Q: What is the starting design, and how does it sit on its target?

A: The target is a polymerase beta nucleotidyltransferase domain-containing protein from Thermofilum: MLDGSSKGRRPFAVSGELRERVLSQLKAALEARREVLLAVAFGSFVERSLARDVDVAVYLPGGADILEAAAYAEGLSRKLSKLVGLPVDVVVLNFAGEGLLMRAMLKGRPLVVRDLRLATGLYLLALEVRNVFVLGEPK

The starting design is a helical minibinder: MKIILIKILNNLSPDEIFDKYVKKWGLDDEDKHALAKVLVKKLMGEIDKEEVKEEINKIIKKHPDNEIKKKQMEKLLKLID

Structure prediction before any mutation:
């Protein structure tokens, strides 16, 4: 394989027991961080029986600087990876493009929901983006 | 379009995202609260699509003459499918 880092990692099997144990650990760790307003696990770890990493999307308080958010996500990825013993990749929803928003909010497994309206707003927005971008609705 | 979406998400408080999105849907405050609760339960996997439909229909029936609300709720049901 000649691909990038995530595709170069050895895949691992995802049993139901492993998935629930890891998601429980991630939930507890992310709930302890009051700045994490929403957290969602997504990607192959929650969707399939084979994964190369654990994808986690987080929503941070508004007005965040993009470079500070990226540094936060990198540090959090390292801490969560150590916690669960698997590669964890944290991304920031505040700066999501349409694809990430849809994957996290429509196919993801929520871990932390501090505010009903935030979660609902992002979910509605993801549904609208899917309708326009994926289902071919006229613009 | 991507750039506009990112700016909107980063510049709004959590409450503002929902309220701005549904601003013209004809919902009163009780309706907004009920809708947020049912959609979060769906997001959390606590209820299925048919249960969401039941709850949305209750929101419609509270004011059956509210055609704006009815239209928007029916559009939402199609989006959820």
């Amino acid at each position: 394989m000649l691909d990038g880092s995530s595709k170069g990692r050895r895949p691992f099997a995802v049993s139901g027991e492993l998935r629930e144990r890891v998601l429980s650990q991630l939930k507890a760790a992310l709930e302890a961080r009051r700045e994490v307003l929403l957290a969602v696990a997504f990607g192959s770890f929650v969707e399939r029986s084979l994964a190369r990493d654990v994808d986690v999307a987080v929503y941070l308080p508004g007005g965040a600087d993009i470079l500070e958010a990226a540094a936060y996500a990198e540090g959090l990825s390292r801490k969560l990876s150590k916690l669960v013993g698997l590669p964890v990749d944290v991304v920031v929803l505040n700066f999501a493009g349409e694809g990430l928003l849809m994957r996290a909010m429509l196919k993801g497994r929520p871990l932390v929901v501090r505010d009903l309206r935030l979660a609902t707003g992002l979910y509605l927005l993801a549904l609208e983006v899917r309708n326009v971008f994926v289902l071919g609705e006229p613009k | 379009m991507k750039i506009i979406l990112i700016k909107i998400l980063n510049n709004l408080s959590p409450d503002e995202i929902f309220d701005k999105y549904v601003k013209k849907w004809g919902l009163d405050d009780e309706d907004k609260h009920a809708l947020a609760k049912v959609l979060v339960k769906k997001l959390m996997g606590e209820i299925d699509k048919e249960e969401v439909k039941e709850e949305i229909n209750k929101i419609i029936k509270k004011h059956p003459d509210n055609e704006i609300k009815k239209k928007q709720m029916e559009k939402l049901l199609k989006l959820i499918d």

Its first helix lies against target F95, A96 and E98, while its second and third flank the target helix around T120 and L124. All structures and binding effects here are computed, not measured, and may be mistaken.

Q: The first variant combines L12A, V22A and L39A. Binder L12 grazes target Y59, V22 grazes L124, and L39 rests on T120, Y123 and L124. What happens?

A: Predicted binding is weaker. A39 keeps target T120 and Y123 but loses L124, A22 makes no steady contact, and A12 still grazes Y59. Lost hydrophobic packing is a likely cause, though no single mutation can be blamed.

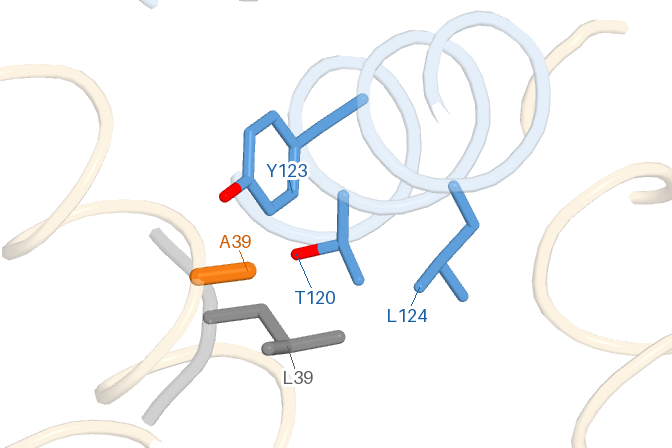
L39A beside target T120, Y123 and L124, with the old side chain gray, the new one orange and target residues blue. In every panel, a dashed line is a polar contact in that particular model; the text goes by what most predictions agree on, which may be fewer bonds.

Q: Binder F18 lies across target R117, T120, G121 and L124. What does F18M do?

A: Predicted affinity decreases. Methionine retains only target R117 and T120. A flat ring probably covers the helix surface by the tiny G121 better than a narrow, flexible chain.

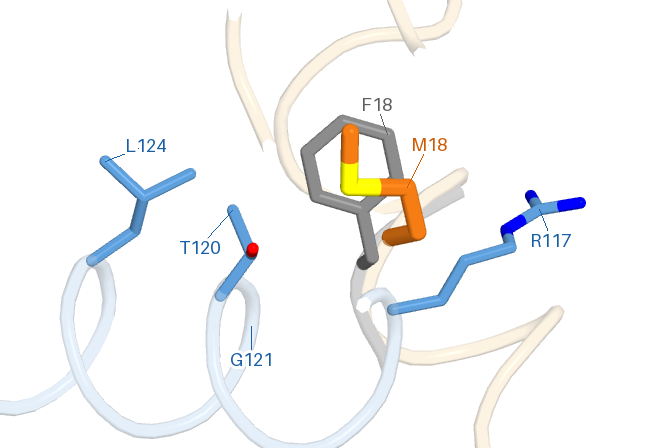
F18M with target R117, T120, G121 and L124.

Q: And K2I? Binder K2 touches target E98 and hydrogen-bonds to it through the backbone.

A: Predicted affinity is essentially unchanged, so the baseline stays. I2 meets target E128 instead, suggesting that the lysine's contact is dispensable.

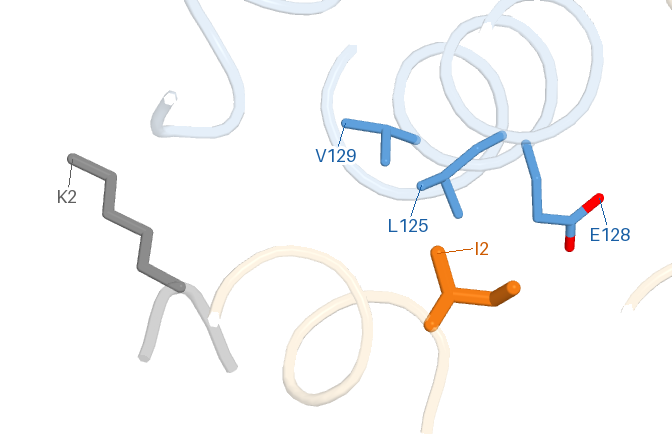
K2I near target L125, E128 and V129, with the old binder laid onto the new pose.

Q: Binder I17 sits against target G121. How does I17M fare?

A: The modelled interface deteriorates. M17 adds target L122, but binder I6, F18 and L76 each lose some packing. The longer chain may unsettle the surrounding fit.

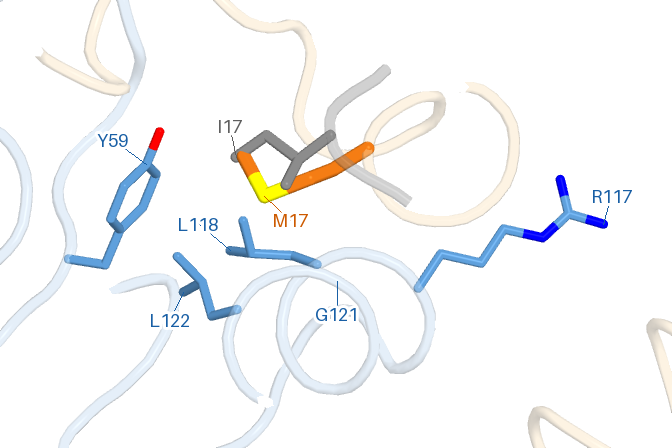
I17M with target L118, G121 and L122.

Q: What about L43F, where the leucine contacts target M105, P110 and Y123?

A: Predicted affinity is higher, and this becomes the baseline. The ring keeps those partners and also reaches target L38, V40 and A119, apparently filling a hydrophobic pocket more completely.

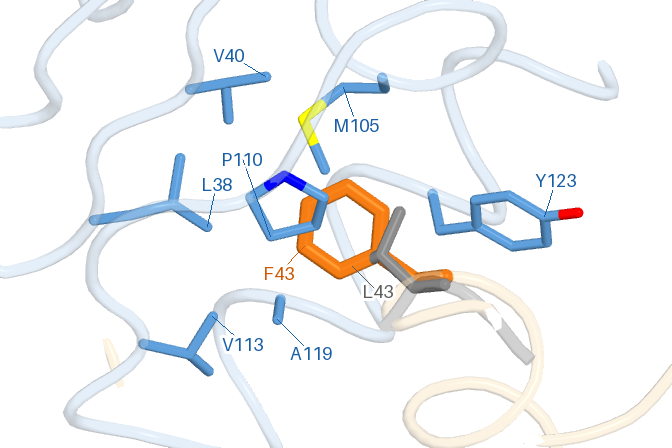
L43F among target L38, V40, M105, P110, A119 and Y123.

Q: Next come D15H, F18Q and V22L. Binder D15 is near the like-charged target D115, F18 covers the patch from R117 to L124, and V22 brushes L124. What is the result?

A: Predicted binding is much weaker. H15 has no steady partner, Q18 hydrogen-bonds to target D115 and R117, and L22 meets R117 and T120. Binder D19 loses its salt bridge to target R117. The new polar bonds may be a poor trade for aromatic packing, but the mutations' effects cannot be separated.

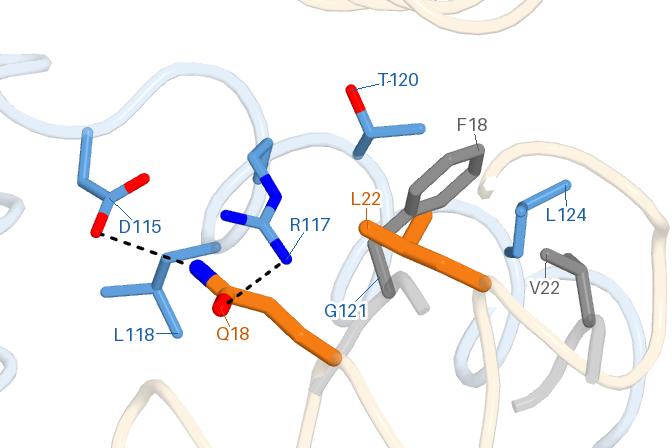
F18Q and V22L with target D115, R117, T120 and L124.

Q: How about F18W, A36L and F43H together? Binder F18 covers that same patch, A36 nestles against target T120 with a backbone hydrogen bond, and F43 occupies the pocket by Y123.

A: The predicted effect is strongly negative. No reliable bound arrangement emerges, so there are no contacts to interpret. Crowding at 18 or 36, or a polar ring in the pocket, could each contribute.

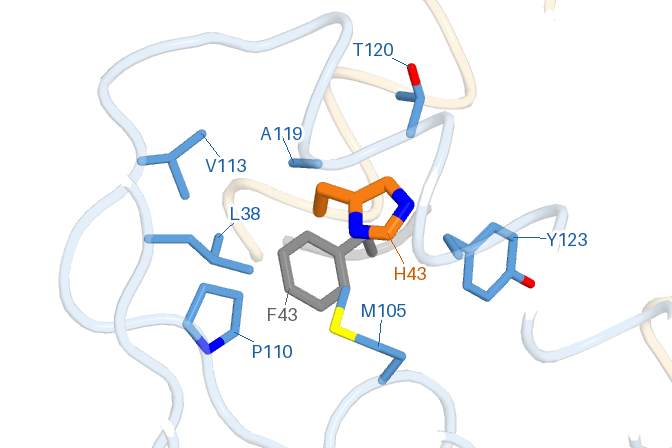
F43H with target M105, P110, A119 and Y123.

Q: Another variant carries I4Y, K7Y and H33D. Binder I4 and K7 have no steady target contact, and H33 skims target R117. Where does that lead?

A: The modelled interface improves, and all three mutations carry forward. Y4 just brushes target E128, Y7 has no steady partner, and D33 skims R117. Elsewhere, binder W25 gains target L124 as F18 loses it. An acid near arginine might help, but the contacts do not really explain the gain.

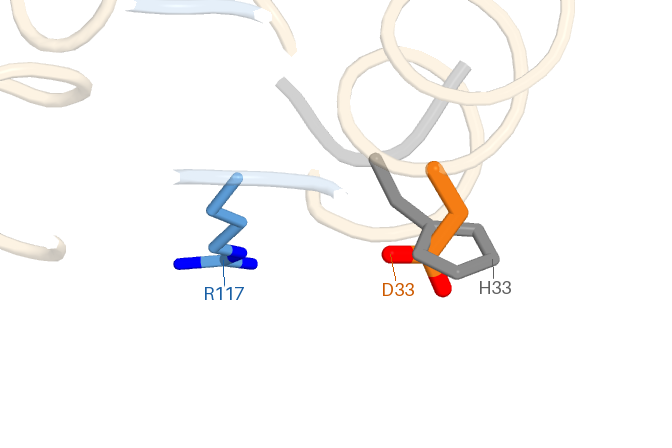
H33D beside target R117.

Q: What follows from Y4I, F43A and L79I? Binder Y4 brushes target E128, F43 fills its pocket, and L79 touches N131 and makes a backbone hydrogen bond to R130.

A: Predicted affinity stays about level, and the baseline stands. I4 has no steady contact and A43 keeps only target P110, while I79 retains the hydrogen bond and meets L127, V134 and L135. Gains and losses may be cancelling.

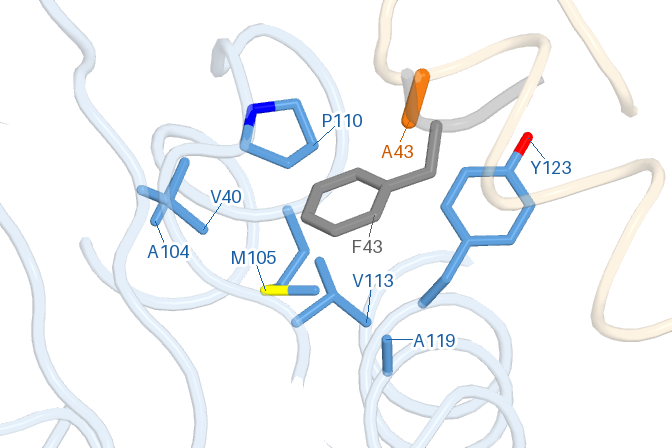
F43A with target M105, P110, A119 and Y123.

Q: And L79I alone, from that same position by target R130 and N131?

A: Predicted affinity increases, making this the baseline. I79 keeps the backbone bond and trades target N131 for L127, a more natural hydrophobic partner. Binder D81 also gains a salt bridge to target R130. This suggests that Y4I and F43A together offset the benefit in the previous variant.

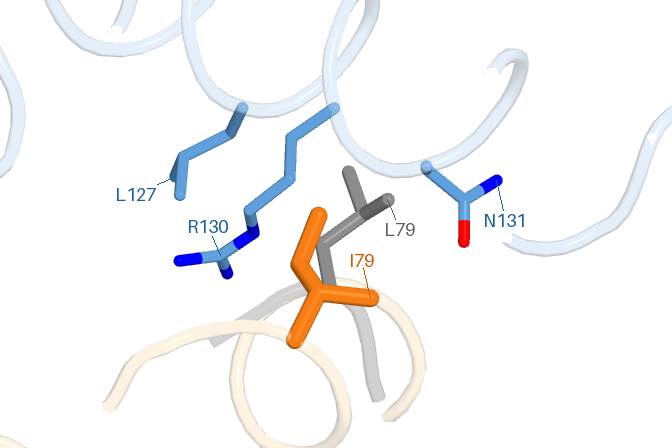
L79I with target L127, R130 and N131.

Q: Binder D29 has no steady target contact. Does D29E change anything?

A: Predicted binding is much the same, so it is not kept. The longer acid forms a salt bridge with target R117, but binder F43 and M44 lose target V113. That loss may offset the bridge, or an exposed ion pair may simply add little.

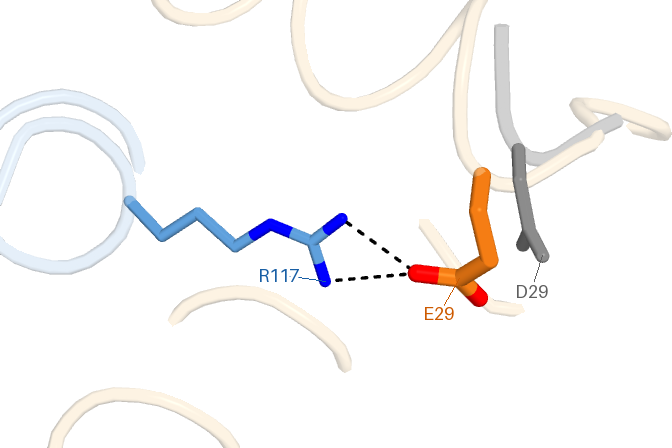
D29E beside target R117.

Q: What of D15L, given that binder D15 now only grazes target R117?

A: Predicted affinity is lower. Leucine grazes the same residue, so the contacts offer no explanation. A hydrophobic side chain may be ill-suited to this charged edge.

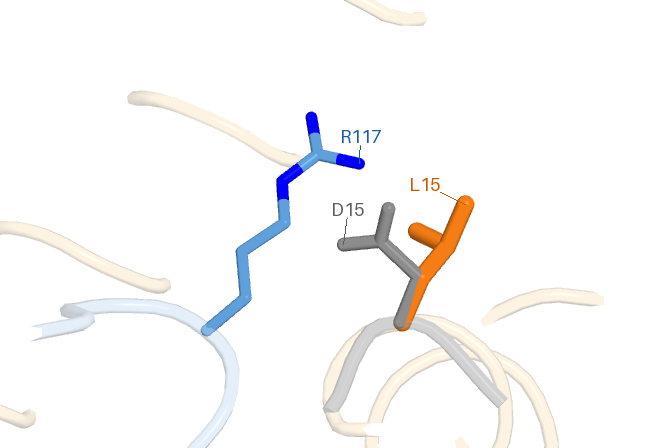
D15L beside target R117.

Q: Consider I3F, L5K and I80L. Binder I3 has no steady contact, L5 lies against target G97, E98, L101 and L125, and I80 skims Y123 and L127. How do they fare?

A: The predicted effect is negative. K5 is left with a backbone hydrogen bond to target E98, F3 has no steady partner, and L80 remains peripheral, also skimming R130. Losing the leucine's hydrophobic packing is a plausible cause, though it is not isolated.

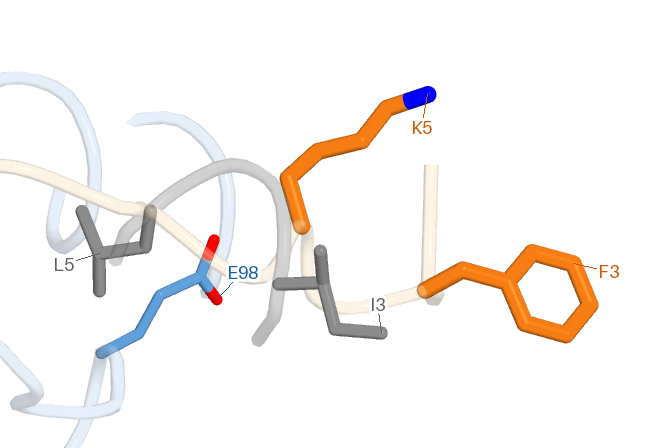
L5K and I3F with target E98, the old binder laid onto the new pose.

Q: Binder P14 rests on target L118. What happens with P14I?

A: Predicted binding weakens. I14 keeps target L118 and adds D115, while binder D15 comes close to that same acid. Charge repulsion may contribute, and proline may be better at shaping the start of the second helix.

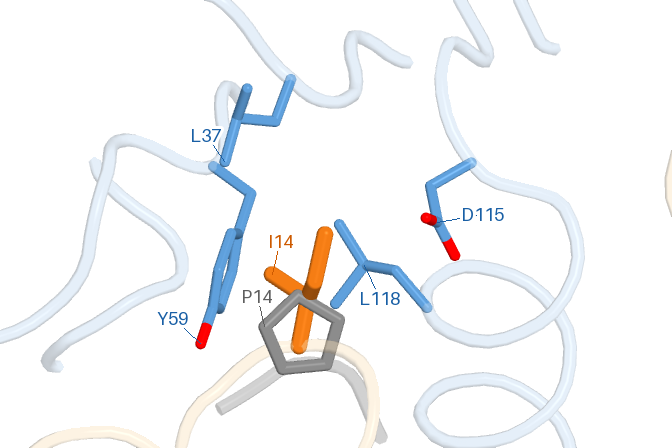
P14I with target D115 and L118.

Q: And L5M, L9I and P14N? Binder L5 sits by target L101 and L125, and P14 on L118. L9 contacts N94, A96 and L125, with a backbone hydrogen bond to Y59.

A: The modelled interface deteriorates. M5 shifts to target E128 and V129, I9 loses A96 and the Y59 bond, and N14 touches L37 and L118. Binder N10 also loses its hydrogen bonds to target G63, A64 and N94. The combination seems to displace the first helix and the loop after it.

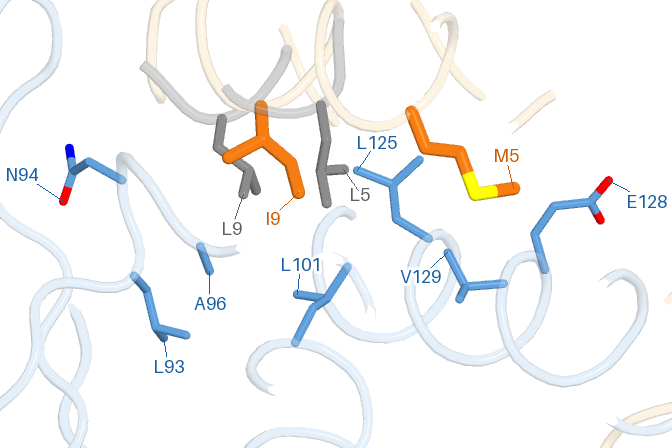
L9I and L5M with target N94, A96, L101, L125, E128 and V129.

Q: Binder I6 only brushes target N94. What does I6A do?

A: The predicted effect is neutral, and the baseline is retained. A6 has no steady contact, so the isoleucine probably contributes little here.

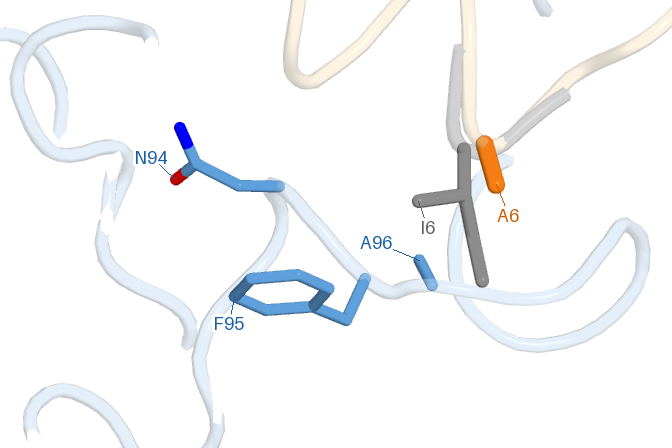
I6A near target N94, F95 and A96.

Q: Which design is best overall?

A: The one carrying I4Y, K7Y, H33D, L43F and L79I: MKIYLIYILNNLSPDEIFDKYVKKWGLDDEDKDALAKVLVKKFMGEIDKEEVKEEINKIIKKHPDNEIKKKQMEKLLKIID

Its predicted binding is much stronger than the starting design's, and its interface is modelled with confidence.

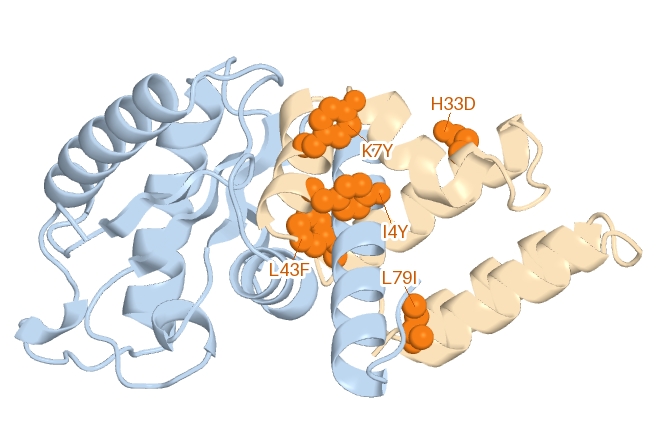
The final complex, with the target pale blue, the binder pale orange and side chains that differ from the start as orange spheres.

Q: What does this target want from a binder?

A: The predictions favor well-fitted hydrophobic side chains along the target helix from R117 to E128 and in the pocket beside it. On the binder, that means phenylalanine at 43 for the pocket by target M105 and Y123, phenylalanine at 18 over R117 and T120, isoleucine at 17 against G121, isoleucine at 79 against L127, and proline at 14 on L118.

Binder L5, L9 and L39 also look worth keeping, though that evidence comes from combined mutations. In the final model, polar links join binder N10 to target G63, A64 and N94, binder Y21 to target E128, and binder D81 to target R130.

Binder positions 2, 6 and 29 tolerate the changes tried. The predictions argue against methionine at 17 or 18, leucine at 15 and, less certainly, polar replacements at 5, 18 or 43. An added contact or salt bridge does not by itself mean higher predicted affinity.